# Antibody recognition of the C-terminal end of a NifU domain

A leucine formed the very end of the target chain, offering both a branched hydrophobic side chain and exposed backbone oxygens. The target was a NIF system FeS cluster assembly NifU N-terminal domain-containing protein, and the binder was an antibody Fv. All structures and binding outcomes described here came from computation, and none from experiment.

Target sequence: MGEYTDKAKDHFMNPRNVGKVDDPDGMADVSSMACGDALKLTFRVDEHERIIDAKCEVAGCVSSIASASALTEIIKGLTIEEAMNITDRHIADYLGGLPPGKTHASAMSQEALEKAIEWYKKAFSL

Starting Fv: VH: EVQLVQSGAEVKKPGSSVKVSCKASGYTFTRYAMHWVRQAPGQGLEWIGEIELRRDKIKYNQKFKDRATLTVDKSTSTAYMELSSLRSEDTAVYYCARHSHTTPEEDTVVWGQGTLVTVSS VL: DIQMTQSPSSVSASVGDRVTITCKASQSIGDWLAWYQQKPGKSPKLLIYKVGNLQSGVPSRFSDSGSGTDFTLTISSLQPEDFATYFCQQDNSYPITFGGGTKVEIK

Structure prediction before any mutation:
């Protein structure tokens, strides 16, 4: 039995920013075939590349739901450049830590962020 | 869904200018940078530059910076590339291109059909 | 400017052959390397984006590898529709640059 912090429990029980941002600037769909978790992250930026809206849809366990909720709260208000520096540890620390053996949840959330930022940058690539 | 339709072929004299248009259809014209690339007959591809509407940035290949001008008309979703002081070596097919990724499965680069510009005396 | 040196300049091959095309960057581009296919009179078509990202609708016989300066495109079993010219392209640094192309011809 893992012991979740009060903050992690709150983010599981009351997940923030659930849903999908319409016509997103960044988007990722990350899943794990081994554990069946799935995460869809969408966000929109303003003309200064600041994330003004971010939402997640999650299928997974307590730690996956809490981590995705935390991720959306962490990145709102950040520029793309600032968001590029968010690590799985930042997400876990925001929740006050995750139980041993549950760190895959914050890693999956960070992977979604990285892919969504890459998706955003593709708009300027060839 | 996204299509890029370019203006027709042109024949120009050395020293003149050409302006090639590229009309985009699709929802998010200003979200994406528009790139311009050319290909001389039987040769490889050469990047001319890009125009990014969201960030108000234009980047040119140094080779073209004094002769190329990239502009857009947002009201018609049309990008333009103007090349001045034309020389015979500017004879090429000129392409506009941009990324299109509405979903992870629909992730590609869309190219216009190309505009042949022939520079001859 | 980053030069992209592509080899061979042409290859003559039969249906079913394995074809390998190489691309060498004059300085490191990480994995910011794409592969394009172009048929005569047509616009380029993206095959693989940012090493390893096979585009939707592109057959699995196309694959690539590499990082840094040395990259390869492999067609594992050549099909009639694969006879075309292939270009590598880097998007790591401005200006964006392309390889000189490899023409794959039917024997």
């Amino acid at each position: 039995m893992g012991e979740y912090t009060d903050k992690a429990k709150d983010h599981f029980m009351n997940p923030r920013n659930v849903g999908k941002v319409d016509d997103p600037d960044g988007m990722a769909d990350v899943s794990s075939m081994a554990c069946g978790d799935a995460l869809k992250l969408t966000f929109r930026v303003d003309e200064h590349e600041r994330i003004i809206d971010a939402k997640c849809e999650v299928a997974g366990c307590v730690s996956s739901i809490a981590s995705a909720s935390a991720l959306t709260e962490i990145i709102k208000g950040l520029t793309i450049e600032e968001a590029m520096n968010i690590t799985d540890r930042h997400i876990a620390d925001y929740l006050g830590g995750l139980p041993p053996g549950k760190t895959h949840a914050s890693a999956m959330s960070q992977e979604a962020l990285e892919k969504a930022i890459e998706w955003y940058k593709k708009a300027f690539s060839l | 869904e996204v299509q890029l339709v370019q203006s027709g072929a042109e024949v120009k004299k050395p020293g003149s200018s050409v302006k090639v248009s590229c009309k985009a259809s699709g929802y998010t014209f200003t979200r994406y940078a528009m790139h311009w690339v050319r290909q001389a007959p039987g040769q490889g591809l050469e990047w001319i530059g890009e125009i990014e509407l969201r960030r108000d940035k234009i980047k040119y290949n140094q080779k073209f910076k004094d002769r190329a001008t990239l502009t857009v008309d947002k009201s018609t979703s049309t990008a333009y590339m103007e090349l001045s002081s034309l020389r015979s070596e500017d004879t090429a097919v000129y392409y506009c291109a941009r990324h299109s990724h509405t979903t992870p499965e629909e992730d590609t680069v869309v190219w216009g059909q190309g505009t042949l510009v022939t520079v001859s005396s | 400017d980053i030069q992209m040196t592509q080899s061979p300049s042409s290859v003559s091959a039969s249906v079913g052959d394995r074809v390998t095309i190489t691309c060498k960057a004059s300085q490191s581009i990480g994995d910011w390397l794409a592969w394009y296919q172009q048929k005569p009179g047509k616009s380029p078509k993206l095959l693989i984006y940012k090493v390893g990202n096979l585009q939707s609708g592109v057959p699995s016989r196309f694959s690539d590898s590499g990082s840094g300066t040395d990259f390869t495109l492999t067609i594992s079993s050549l099909q009639p529709e694969d006879f075309a010219t292939y270009f590598c392209q880097q998007d790591n640094s401005y200006p964006i640059t392309f390889g000189g192309g490899t023409k794959v011809e039917i024997k």

Numbering is sequential along each chain. Antibody residues carry HC (heavy chain) or LC (light chain), and unprefixed residues belong to the target. The site comprised the last helix, its tail (S125 and the terminal L126), and neighbouring acidic strands and loops. Each round edited the best design so far, called the reference, and was judged against it.

1. The first edit was HC H35Y, in CDR-H1, where histidine hydrogen-bonded to the backbone of F124 and S125 and lay against S125 and L126. The modelled interaction became much weaker. No reliable pose emerged, but the larger ring probably could not fit beside the tail while preserving those bonds.

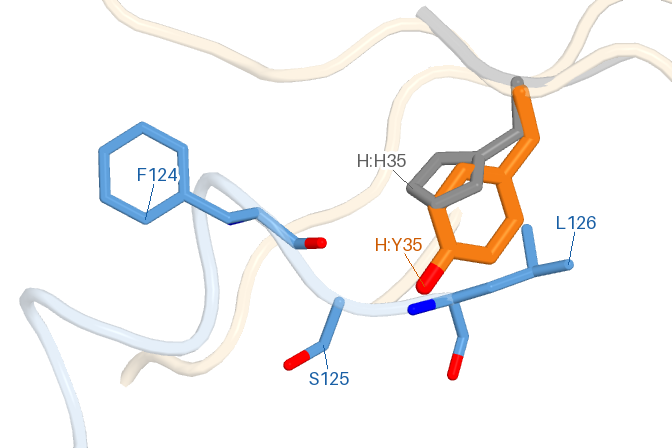
HC H35Y laid onto the reference pose near F124, S125 and L126, with the old side chain gray, the new one orange and target residues blue. Each close-up shows one of several predicted models, with close polar atoms joined by dashes; the text follows the consensus of the predictions, so the two can differ.

2. HC Y32I changed a CDR-H1 residue resting on A123, while HC E105Y changed a CDR-H3 residue with no consistent contact. The pair gave a better predicted binder, which became the reference. Isoleucine kept the A123 contact, the new tyrosine hydrogen-bonded to target D29, and HC D107 gained a bond to W119. Replacing a negative charge with a donor near an aspartate plausibly helped, although neither edit was tested alone.

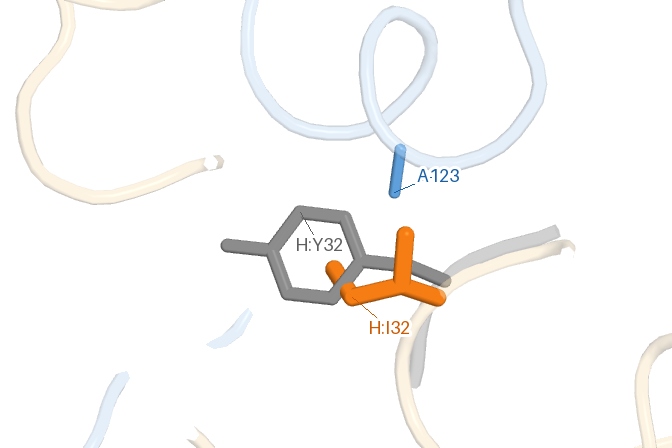
HC Y32I beside target A123.

3. In CDR-H3, HC H99R replaced a histidine touching K122 and L126. Predicted binding was essentially unchanged, and the edit was not kept. Arginine still touched K122, bringing like charges together, but no longer reached L126. A new contact between HC R55 and E47 may have offset these costs.

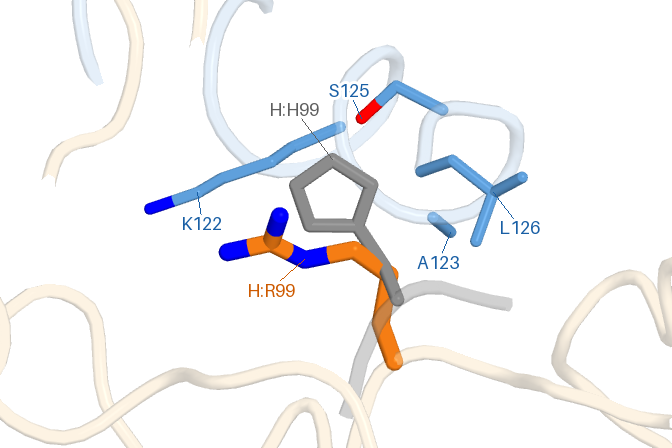
HC H99R among target K122, A123, S125 and L126.

4. This round combined HC R31Y with LC D91R. The arginine had formed salt bridges with D23 and D25, and the CDR-L3 aspartate had hydrogen-bonded to S125 and the L126 backbone. The variant was a far poorer predicted binder and could not be placed with confidence. Disrupting either set of polar contacts could have been responsible.

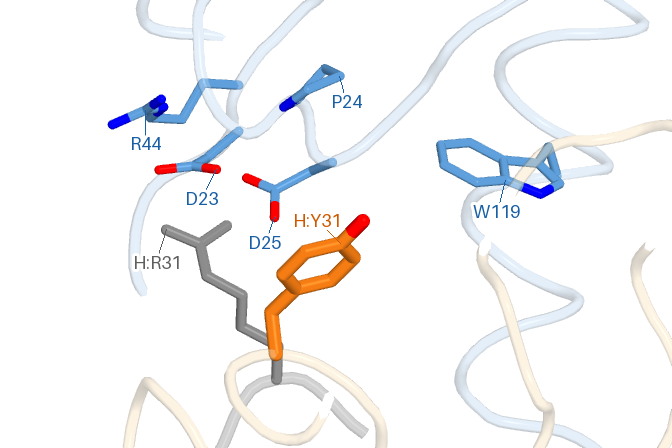
HC R31Y with target D23, P24, D25, R44 and W119.

5. HC A33Y enlarged a CDR-H1 alanine that sat against F124 and shared a backbone hydrogen bond with A123. The modelled interaction weakened, leaving no dependable pose. With the two backbones so close, there was probably little room for a ring.

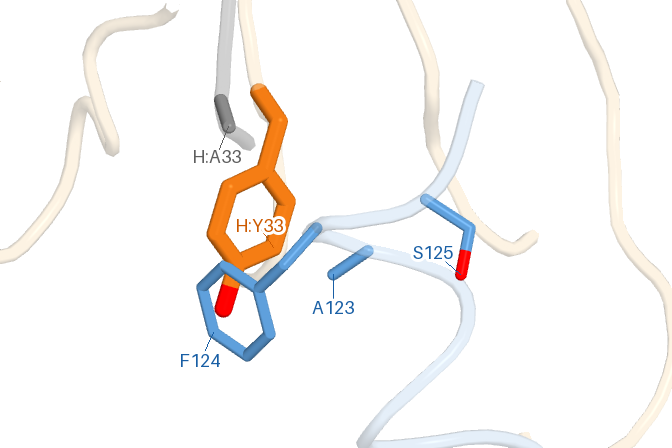
HC A33Y laid onto the reference pose beside target A123, F124 and S125.

6. HC A33L put an aliphatic side chain at the same contact with A123 and F124. This too was a poorer predicted binder with an uncertain pose. Leucine ordinarily suits a phenylalanine neighbour, so size seemed the likelier obstacle.

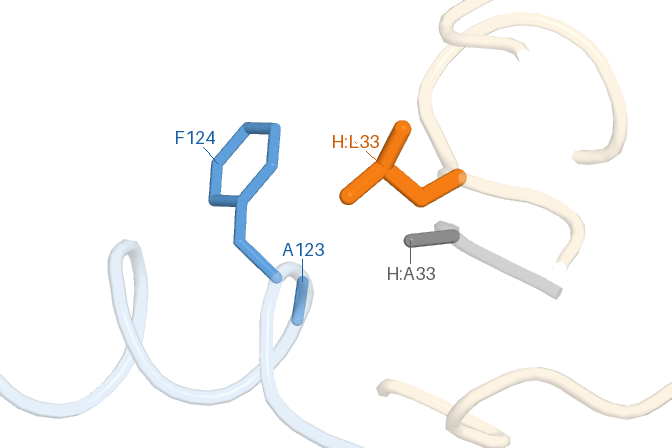
HC A33L next to target A123 and F124.

7. At the base of CDR-H3, HC V109T altered a valine touching L126. The modelled interaction weakened sharply, and no pose was convincing. Threonine has nearly the shape of valine but exchanges a methyl for a hydroxyl, which suggested that the terminal leucine needed a nonpolar neighbour here.

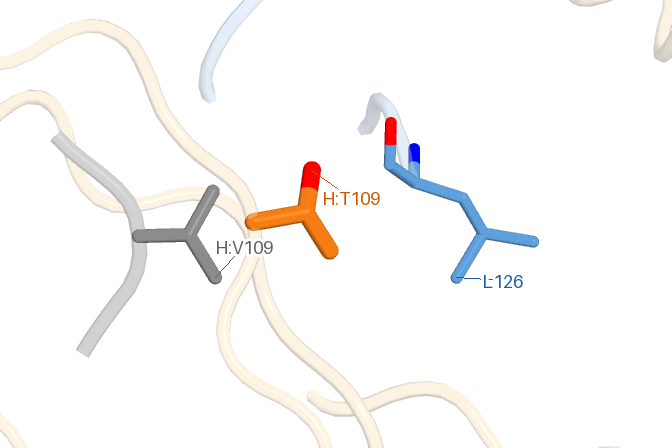
HC V109T beside target L126.

8. HC E50Y, HC D107F and LC Y49R came together. HC E50 had only grazed F124, HC D107 had bonded to W119 and formed a salt bridge with K122, and LC Y49 had leaned on that lysine. A much poorer predicted binder resulted, with no settled pose. Removing an acid and adding a base near K122 may have been unfavorable, but the three effects could not be separated.

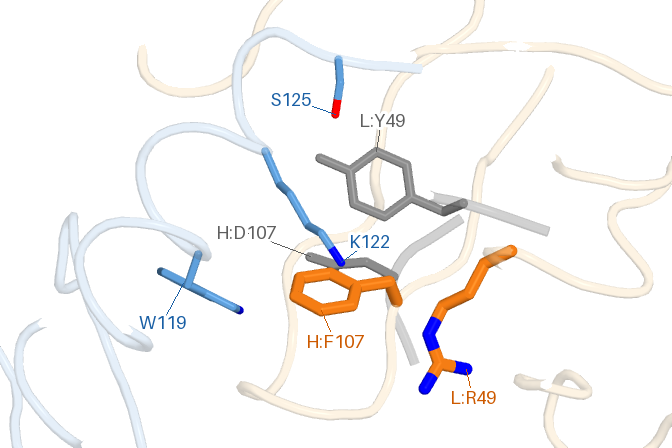
HC D107F and LC Y49R with target W119, K122 and S125.

9. HC H35I replaced the histidine bonded to the F124 and S125 backbone, and LC Q89W replaced a glutamine at the edge of contact with L126. The modelled interaction was far weaker and its geometry unresolved. An isoleucine side chain cannot hydrogen-bond, and tryptophan may have crowded the tail. The round 2 design remained the reference.

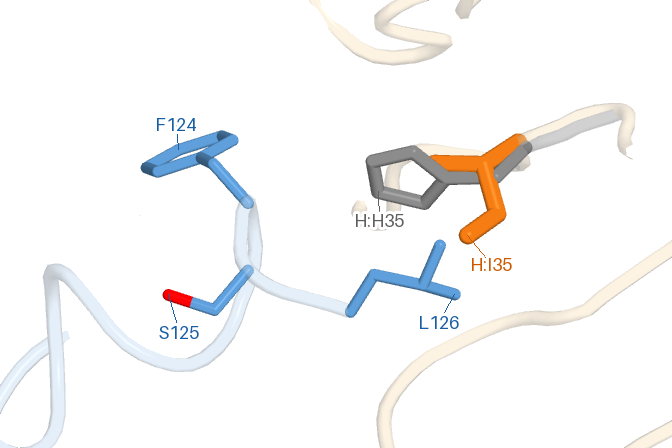
HC H35I laid onto the reference pose near target F124, S125 and L126.

10. In CDR-H2, HC R55F removed an arginine that formed a salt bridge with E49. The modelled interaction became much stronger, and the edit was carried forward. Phenylalanine lay against D46 and E47. In CDR-H1, the backbones of HC F29 and HC R31 gained hydrogen bonds to R44 and D25, respectively, and HC T30 met D23. The salt bridges from HC R31 to D25 and from HC D107 to K122 disappeared. The ring may have allowed a closer fit that outweighed the lost ion pairs.

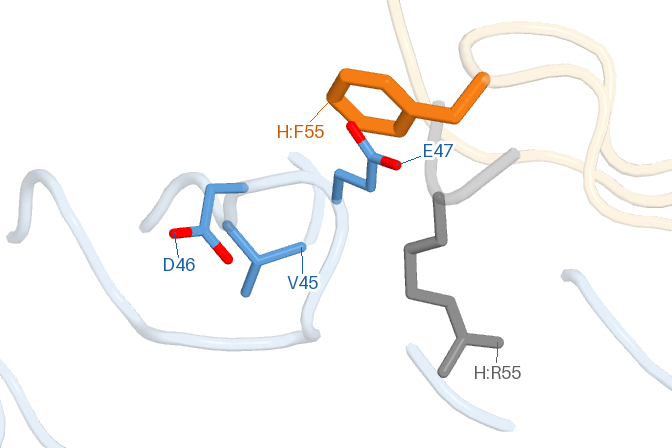
HC R55F near target V45, D46 and E47, with the old binder laid onto the new pose.

11. HC A33M changed the alanine beside A123 and F124, while LC K50Y changed a CDR-L2 lysine that brushed E118. The variant was a much poorer predicted binder. It adopted a different pose, with methionine on A38 and tyrosine on H104 and A107. Crowding at HC position 33 would agree with earlier rounds, though the LC edit may have contributed.

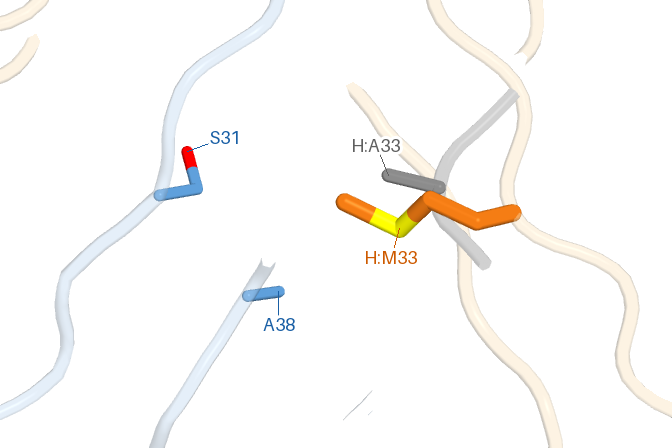
HC A33M near target S31 and A38, with the old binder laid onto the new pose.

12. Next came HC D56N, at a CDR-H2 position without a lasting contact, and LC W32Y, at a CDR-L1 position that skimmed K121. The modelled interaction held about level, so the reference stood. Neither new residue engaged the target steadily. LC Y49 gained a bond to K122 while LC D91 lost contacts with the tail, changes that perhaps cancelled.

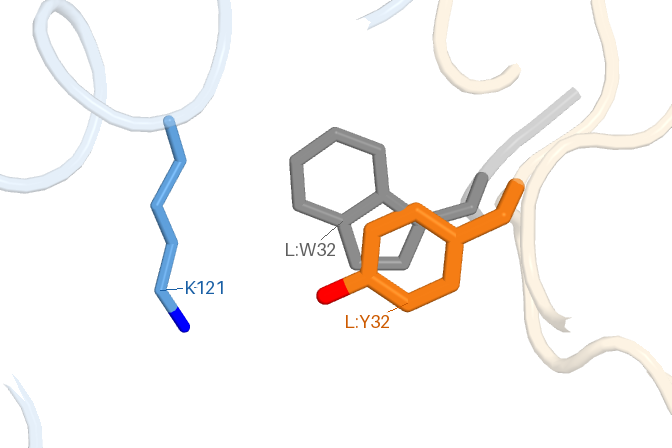
LC W32Y near target K121.

13. HC A33P introduced proline where alanine touched F124 and bonded to the A123 backbone. Predicted binding fell steeply. Proline retained the F124 contact, but the backbone bond vanished, as did the CDR-H1 contacts gained in round 10. Its missing amide hydrogen and constrained backbone offered a likely explanation, and new contacts elsewhere did not compensate.

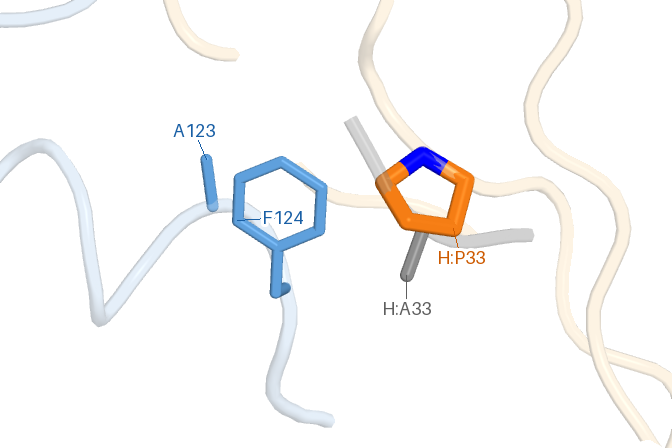
HC A33P beside target A123 and F124.

14. HC F29S and HC F55K replaced two phenylalanines. The first had touched D23 and bonded through its backbone to R44, and the second had rested on D46 and E47. The modelled interaction grew much weaker. Serine made no stable contact, whereas lysine touched E47 and bonded to the D46 backbone. HC R31 gained a salt bridge with D23 but lost its backbone bond to D25. Either edit may have undone the fit reached in round 10.

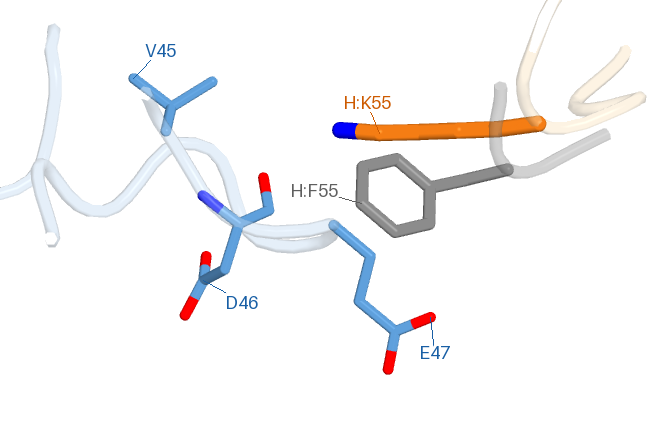
HC F55K with target V45, D46 and E47.

15. HC F29D, HC H101K and LC Q89I were made together. HC F29 had contacted D23 and R44, HC H101 had lain against W119 and A123, and LC Q89 had touched L126. The result was a better predicted binder, and all three edits were kept. Aspartate preserved the backbone bond to R44 and added a salt bridge with it. Lysine retained the histidine's contacts and reached D25, bonding to its backbone, while isoleucine scarcely met L126. The new polar contacts plausibly outweighed the loss of salt bridges from HC R31 to E49 and HC K57 to E47, but no single edit could be credited.

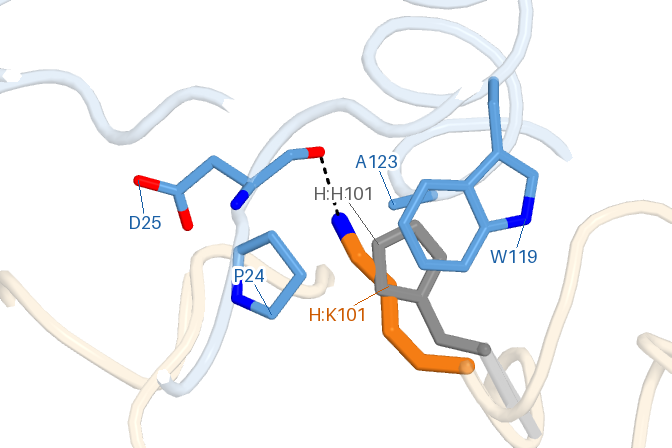
HC H101K among target P24, D25, W119 and A123.

The round 15 design was the best overall, a far better predicted binder than the start, with a confidently modelled interface. It carried HC F29D, HC Y32I, HC R55F, HC H101K, HC E105Y and LC Q89I.

Final Fv: VH: EVQLVQSGAEVKKPGSSVKVSCKASGYTDTRIAMHWVRQAPGQGLEWIGEIELRFDKIKYNQKFKDRATLTVDKSTSTAYMELSSLRSEDTAVYYCARHSKTTPYEDTVVWGQGTLVTVSS VL: DIQMTQSPSSVSASVGDRVTITCKASQSIGDWLAWYQQKPGKSPKLLIYKVGNLQSGVPSRFSDSGSGTDFTLTISSLQPEDFATYFCIQDNSYPITFGGGTKVEIK

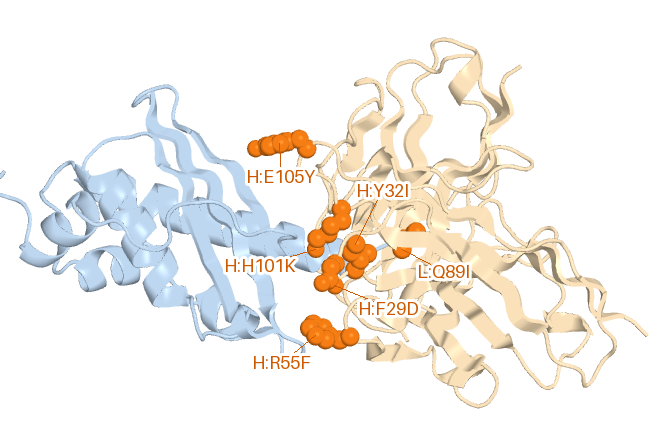
The final complex, with the target pale blue, the binder pale orange and side chains that differ from the start as orange spheres.

The predictions favored a binder that enclosed the target's tail and hydrogen-bonded to its backbone. That meant a small residue with a free backbone amide at HC 33, histidine at HC 35, and nonpolar valine at HC 109 against L126. Beside D46 and E47, they preferred phenylalanine to arginine at HC 55, despite the acidic surface. With support only from combined edits, they also favored an acid at HC 29 facing R44, lysine at HC 101 reaching D25, tyrosine at HC 105 near target D29, and retention of HC R31, HC D107 and LC D91. They argued against bulk or proline at HC 33, a hydroxyl at HC 109, replacing HC H35, and choosing side chains by opposite charge alone.